Fitting a nanobody to a DUF4259 domain-containing protein

This site, on a DUF4259 domain-containing protein from Streptosporangiaceae, mixes two kinds of chemistry. Its aspartates are costly to bury without polar partners, while its tryptophans and leucines offer greasy surfaces to shield from water. A binder has to accommodate both. All structures here, and all verdicts on whether binding rises, falls or holds, are computed rather than measured.

The target sequence: MGAWDLGPFDNDGALDLLGHLDGRADLATALAGALREVLDQDDYVEGPDMAGGVALACLAVARLAGAETVALTDPVAVRWLETNPFEVDEELRGLATGVLDRAADPGDNELYDLWEDAGVLDKWLATLAPYRRALVG

The starting nanobody: EVQLVESGGGLVQPGGSLRLSCAASGFTFSDHQMSWVRQAPGKGLEWVSYITKYGRPINYADSVKGRFTISRDNSKNTLYLQMNSLRAEDTASYYCARLLDFIPLPDVWGQGTLVTVSS

Predicted structure:
């Protein structure tokens, strides 16, 4: 797979979400609502929904723990965090944890299946590991 | 019919330059992130670079950083790869690929264009 970046912000869907959220005054509420919607899916989670949830969860963790702690270097995400303040309370932290757990669950999970079928699942899951570790600590 | 057609390949001396083009048809080009992928003779696929639907390059393979530039012109439905300071190891078939929006994996491939870098 060469030098392919598999990180949570390495796709147009994630970048579109950052653009839609840019400059909003209700960011913490908007993030919590979006993460809750992903977790409320009681059957198959569609790939775009899962990927969007992963990006937003990683944003929340990067806010909570700091971009350096999660090894976030994507310049769009880093700049977005610098210009879009919000607070991560225990509810948002719990939602971010839940979404990252759901992303790593193979059951009824299109994003997981696509990465697995591409043969790079372990590499993709490794991109999420710093974020998941930050939530434990 | 969704199609990607590459052109601009050929024989070039080391240190030379080429510009590859990929003409897209059958879909809304400006809605999709795109990629160049190459395959050297007898080798596996190597991801060269990919670009957002808005024209911002996301990444380059380490082997081509500083020498290759991905770009697009959405008004012409065309993806480009400018290749400078070419080396023998750049010899490969170069493929244009359309990527899914939520995961950078290809769902449509072109037929490829051959670049040969040789004295």
């Amino acid at each position: 797979m060469g030098a392919w970046d598999l990180g949570p912000f390495d796709n147009d869907g994630a970048l579109d979400l950052l653009g839609h959220l840019d400059g909003r005054a209700d960011l913490a509420t908007a993030l919590a609502g979006a993460l809750r919607e992903v977790l409320d899916q009681d059957d198959y989670v569609e790939g775009p929904d899962m990927a969007g949830g992963v990006a937003l969860a990683c944003l929340a963790v990067a806010r909570l723990a700091g971009a350096e702690t999660v090894a976030l270097t994507d310049p769009v995400a880093v700049r977005w965090l610098e210009t879009n303040p919000f607070e991560v309370d225990e509810e948002l932290r719990g939602l971010a944890t839940g979404v990252l757990d759901r992303a790593a669950d193979p059951g009824d999970n299109e994003l997981y299946d696509l990465w697995e079928d591409a043969g790079v699942l372990d590499k993709w899951l490794a991109t999420l590991a710093p974020y998941r570790r930050a939530l434990v600590g | 019919e969704v199609q990607l057609v590459e052109s601009g390949g050929g024989l070039v001396q080391p240190g030379g330059s080429l510009r590859l083009s990929c003409a897209a048809s059958g879909f809304t080009f400006s809605d999709h992130q795109m990629s160049w992928v190459r395959q050297a003779p007898g080798k596996g696929l190597e991801w060269v670079s990919y670009i957002t639907k808005y024209g911002r390059p996301i990444n380059y393979a380490d082997s081509v950083k500083g020498r290759f530039t991905i770009s697009r012109d959405n008004s012409k439905n065309t993806l480009y790869l400018q290749m400078n300071s070419l080396r023998a190891e750049d010899t490969a078939s170069y493929y244009c690929a359309r990527l899914l929006d939520f995961i950078p994996l290809p769902d449509v491939w072109g037929q490829g264009t051959l670049v040969t870098v040789s004295s």

Numbering runs sequentially along each chain, without an antibody scheme. Every swap is in the binder, and each trial is compared with the working design, the best so far.

Trial 1. In your opinion, does Y50M/I103A push affinity up or down?

Prediction: Up. In CDR2, Y50 hydrogen-bonds to the backbone of target D5, whereas M50 only grazes the target. In CDR3, I103 lies against target L111, L114 and W115, and A103 keeps only W115. Binder R56 gains a salt bridge to target D74 and binder I58 meets target D10, although binder Y54 and N59 lose hydrogen bonds. Trimming may let the loops settle differently. Both swaps enter the working design.

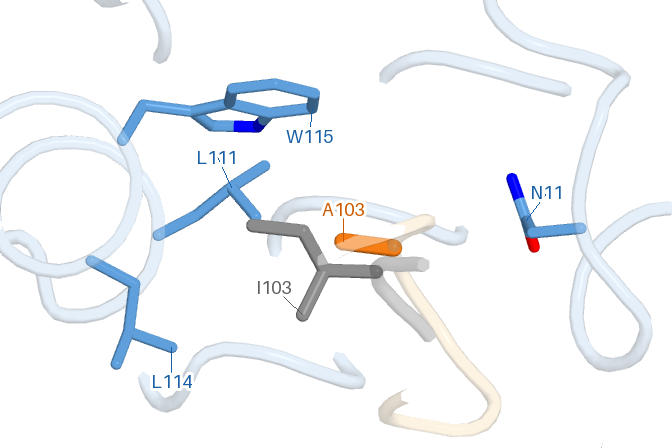
I103A near target L111, L114 and W115, with the old side chain gray, the new one orange and target residues blue. Throughout, dashed lines are the polar contacts of just the one model drawn; a bond that most other predictions lack is treated as absent in the text.

Trial 2. Does F102W/P104A retain less affinity than the working design?

Prediction: No, about the same. W102 in CDR3 touches the same nonpolar patch as F102: target G47, P48, A51, L111 and L114. A104 keeps proline's contact with target L6, but both it and binder A103 lose target W115. The patch seems to accept a larger ring, though the swaps could offset each other. Neither is kept.

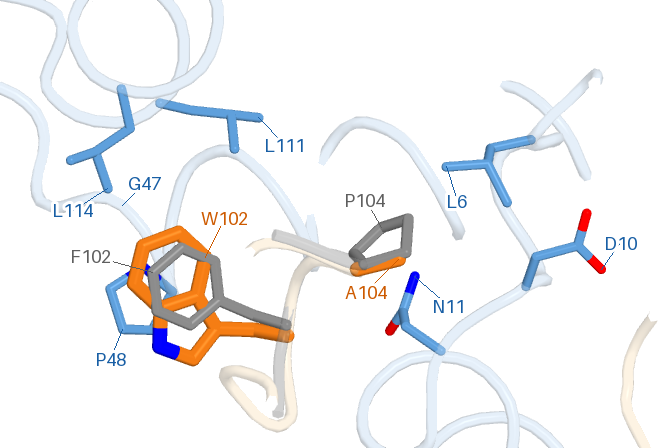
F102W/P104A near target L6, P48, L111 and L114.

Trial 3. What does T52R/F102M do to binding?

Prediction: It impairs binding severely, and the variant cannot be placed reliably. T52 in CDR2 only brushes target D12 and L15, so a long arginine may lack room despite its suitable charge. Methionine may also cover the nonpolar patch less well than the F102 ring. The working design stands.

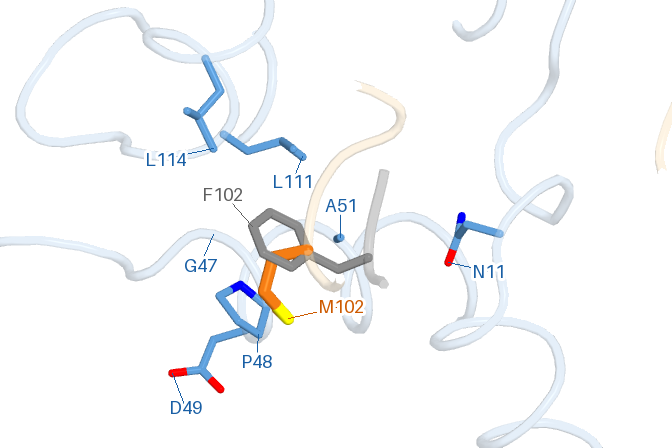
F102M overlaid on the working design's pose, near target P48, A51, L111 and L114.

Trial 4. How does F102V/P104H change binding?

Prediction: It erodes binding sharply, leaving the docking uncertain. Valine may be too short to span the patch under F102, and histidine replaces a rigid proline resting on target L6 and W115. Either could be responsible, and both are dropped.

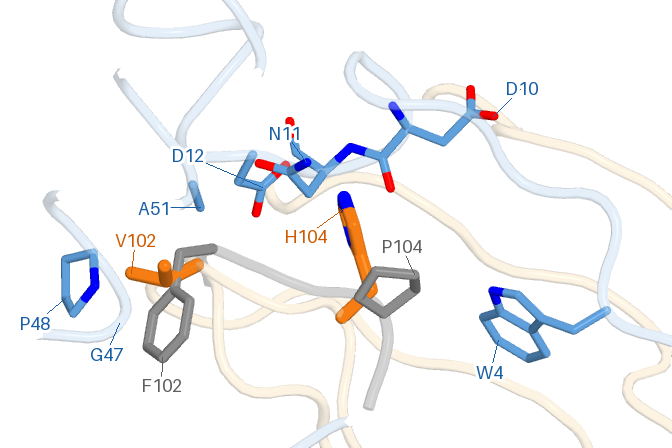
F102V/P104H overlaid on the working design's pose, near target W4, D10, P48 and A51.

Trial 5. Would you expect R56F/L105W to move affinity up or down?

Prediction: Far down, with no dependable binding geometry. Phenylalanine cannot replace the salt bridge from R56 in CDR2 to target D74. Tryptophan may also be too broad where L105 in CDR3 meets target L114 and W115. The pair is set aside.

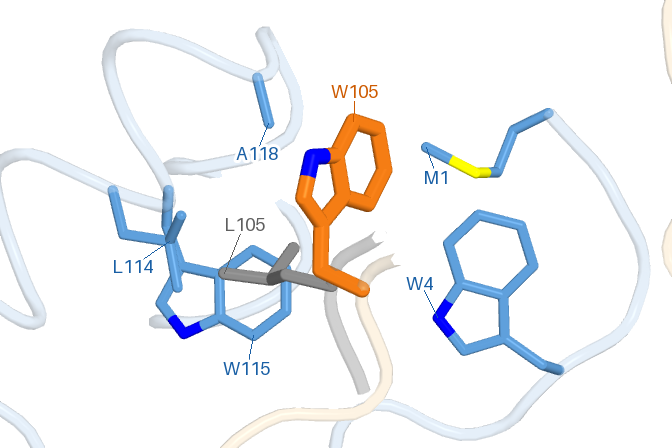
L105W near target W4, L114, W115 and A118.

Trial 6. Does I58F/L105K hold less affinity than the working design?

Prediction: Yes, much less, and no convincing complex emerges. Phenylalanine adds bulk where I58 in CDR2 touches target D10, while lysine brings a charge to the greasy contact with target L114 and W115. Both are plausible penalties, and neither swap stays.

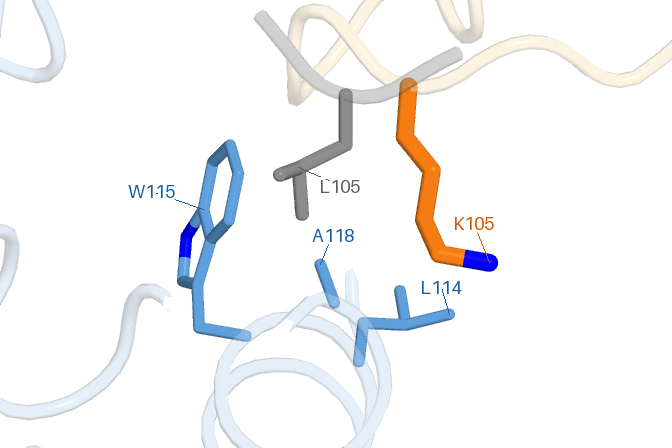
L105K near target L114, W115 and A118.

Trial 7. What effect does K53R/A103F have on binding?

Prediction: It impairs binding greatly, and the binder's placement becomes unclear. K53 in CDR2 holds target D12 through a backbone hydrogen bond and target D16 through a salt bridge. Arginine preserves the charge but changes the shape, and phenylalanine may crowd target W115, which A103 already touches. Both are discarded.

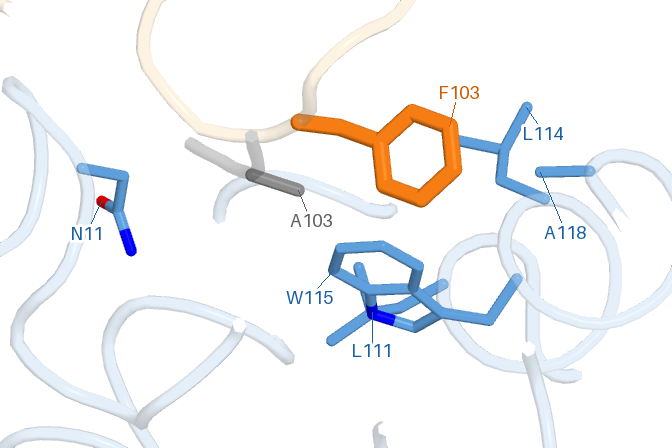
A103F near target L111, L114 and W115.

Trial 8. Briefly, how does I58G/L105Y alter binding?

Prediction: It boosts binding. Y105 keeps leucine's contacts with target L114 and W115, reaches A118 and hydrogen-bonds to D117. A ring tipped with a hydroxyl seems well suited to a greasy surface with an acidic edge. G58 gives up target D10, and binder N59 regains its hydrogen bond to target D5, so the credit may be shared. Both swaps join the working design.

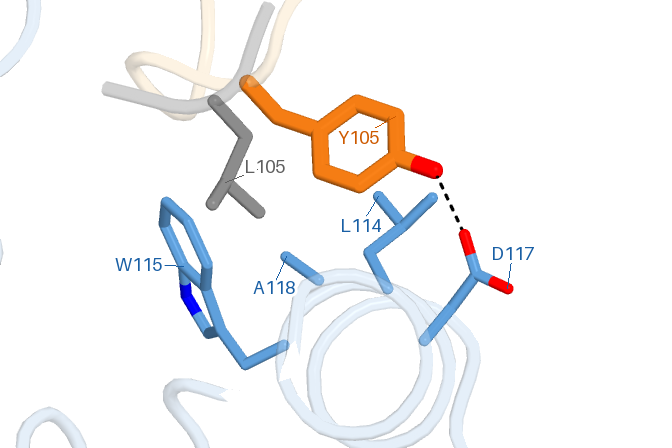
L105Y near target L114, W115, D117 and A118.

Trial 9. Which way do you think F102M/Y105N pushes affinity?

Prediction: Steeply down, with no trustworthy pose. Both aromatic rings that meet target L114 disappear. Asparagine can form hydrogen bonds, but is probably too short to cover target W115 and reach D117 as Y105 does. The working design is unchanged.

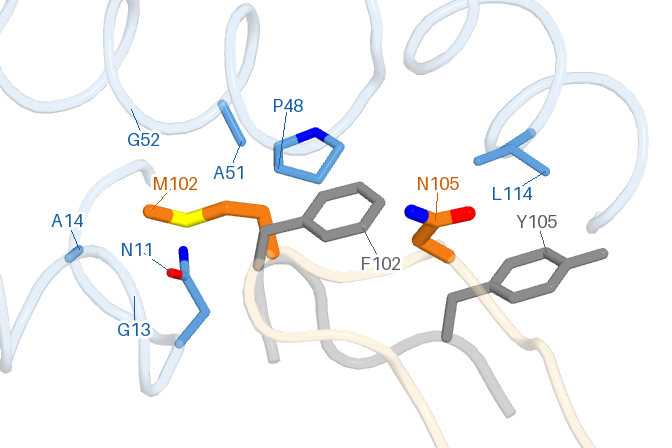
F102M/Y105N near target P48, A51 and L114.

Trial 10. Does P104F/Y105F keep less affinity than the working design?

Prediction: Yes, far less, and the complex is unresolved. P104 touches target W115 and makes a backbone hydrogen bond to target W4, an arrangement phenylalanine might distort. F105 lacks the hydroxyl that reaches target D117, but this pairing cannot show what the hydroxyl alone is worth. Neither is adopted.

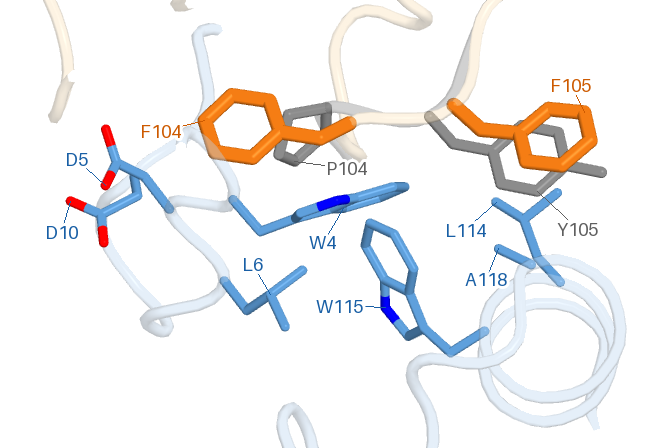
P104F/Y105F near target W4, L6, L114 and W115.

Trial 11. What does T52W/Y54K do to binding?

Prediction: It impairs binding heavily, without a credible docking. In CDR2, T52 and Y54 merely skim target D12 and D16, respectively. Lysine looks compatible with an aspartate, so crowding by tryptophan is a reasonable suspect, as with arginine at 52 earlier. Both are left behind.

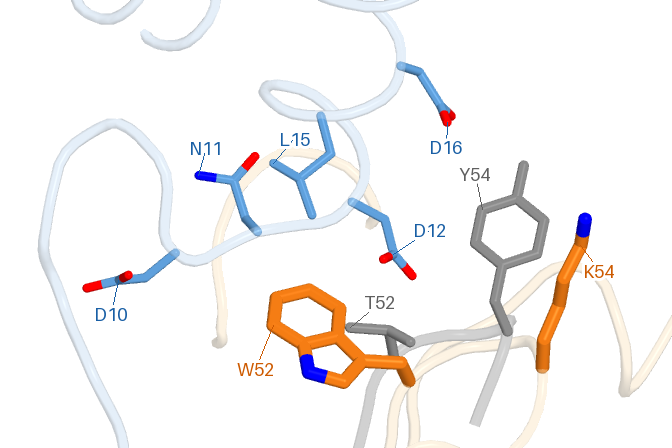
T52W/Y54K near target D12, L15 and D16.

Trial 12. In short, how does F102Y/Y105L change binding?

Prediction: It erodes binding. Y102 preserves the contacts of phenylalanine, though its hydroxyl may be unwelcome in a nonpolar patch. L105 keeps target L114 and W115 and touches W4, but loses A118 and the hydrogen bond to D117. Together with trial 8, this suggests an advantage for tyrosine at 105. The pair is not kept.

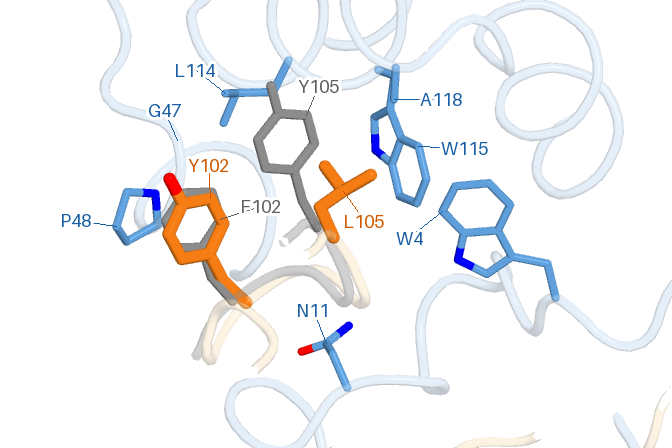
F102Y/Y105L near target P48, L114, W115 and A118.

Trial 13. Do you see Y54N/R56T sending affinity up or down?

Prediction: Far down. In the current working design, Y54 only grazes target D16, and R56 lies loosely by target L15, D74, P75 and V76. Neither replacement keeps a lasting contact, and binder W47 loses target A3. Losing positive charge near an acidic surface may matter, but these light contacts do not explain so large a drop. Both swaps are dropped.

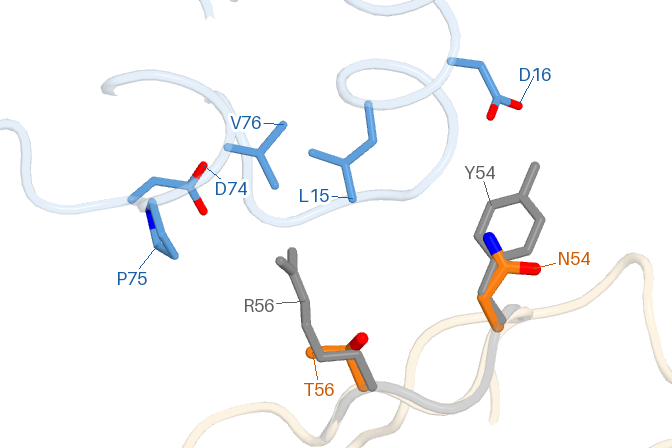
Y54N/R56T near target L15, D16, D74 and V76.

Trial 14. Does M50S/T52G retain less affinity than the working design?

Prediction: No, it holds more. S50 gives up methionine's contact with target D5, and G52, like threonine, just brushes target D12. The new contacts appear in the framework, where binder W47 forms backbone-to-backbone hydrogen bonds with target M1 and A3. Smaller side chains may let the target's N-terminus settle closer. Both are carried forward.

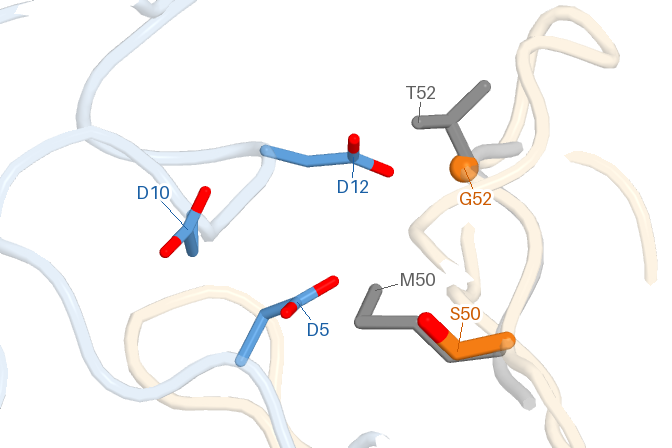
M50S/T52G near target D5, D10 and D12.

Trial 15. What happens to binding with Q33R/Y105T?

Prediction: It is badly impaired, and the binder finds no reliable position. Q33 in CDR1 nestles against target N11 and D12 and hydrogen-bonds to the D12 backbone, a fit that arginine may overshoot. Threonine probably lacks the reach of Y105 toward target W115 and D117. The working design stays.

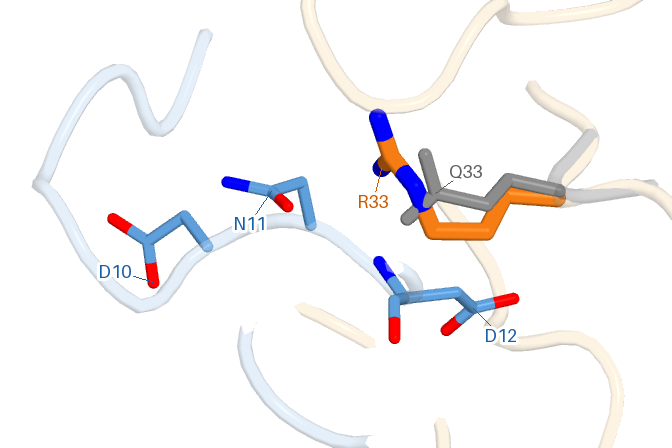
Q33R overlaid on the working design's pose, near target D10, N11 and D12.

Trial 16. Put simply, how does R56K/P106N affect binding?

Prediction: It erodes binding sharply, and the pose is in doubt. R56 again forms a salt bridge with target D74, which the shorter lysine may not reproduce. Asparagine removes a proline that rests on target W4 and may stiffen CDR3. Neither swap is retained.

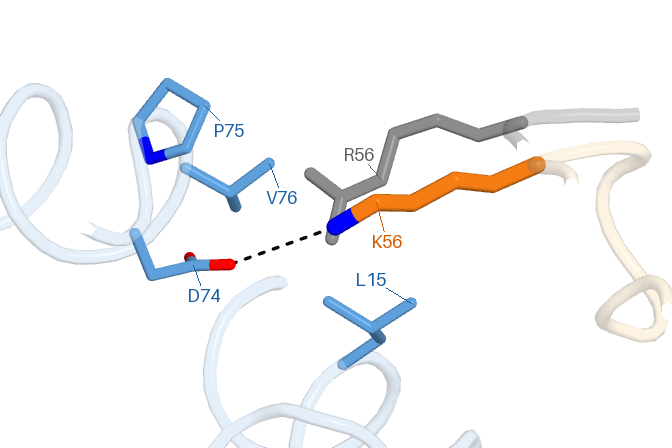
R56K near target L15, D74, P75 and V76.

The best design overall comes from trial 14 and differs from the start by Y50S/T52G/I58G/I103A/L105Y. It is predicted to bind far better than the starting nanobody, with a confidently modelled interface.

Its sequence: EVQLVESGGGLVQPGGSLRLSCAASGFTFSDHQMSWVRQAPGKGLEWVSSIGKYGRPGNYADSVKGRFTISRDNSKNTLYLQMNSLRAEDTASYYCARLLDFAPYPDVWGQGTLVTVSS

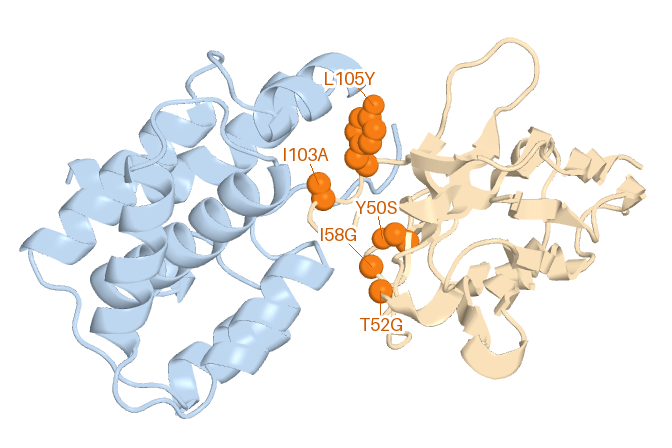
The final complex, with the target pale blue, the binder pale orange and side chains that differ from the start as orange spheres.

Because swaps came in pairs, preferences at single positions remain inferences. On the nonpolar side, the predictions favor an aromatic ring at binder 102, phenylalanine or perhaps tryptophan, over target G47, P48, A51, L111 and L114. They favor tyrosine at 105, covering target L114, W115 and A118 while bonding to D117. A small residue at 103 and prolines at 104 and 106 complete the fit around target W115 and W4.

On the polar side, they favor keeping binder K53 and R56 opposite target D16 and D74, Q33 and N59 as hydrogen-bond partners for target D12 and D5, and the backbone bonds from binder D101 to target D12 and G13 and from binder W47 to target M1 and A3. Small residues are favored at 50, 52 and 58, even at the cost of direct contacts. The changes to avoid, by these predictions, are added bulk at 52, 58, 103 or 104, a nonaromatic residue at 102, and replacement of R56 or Y105.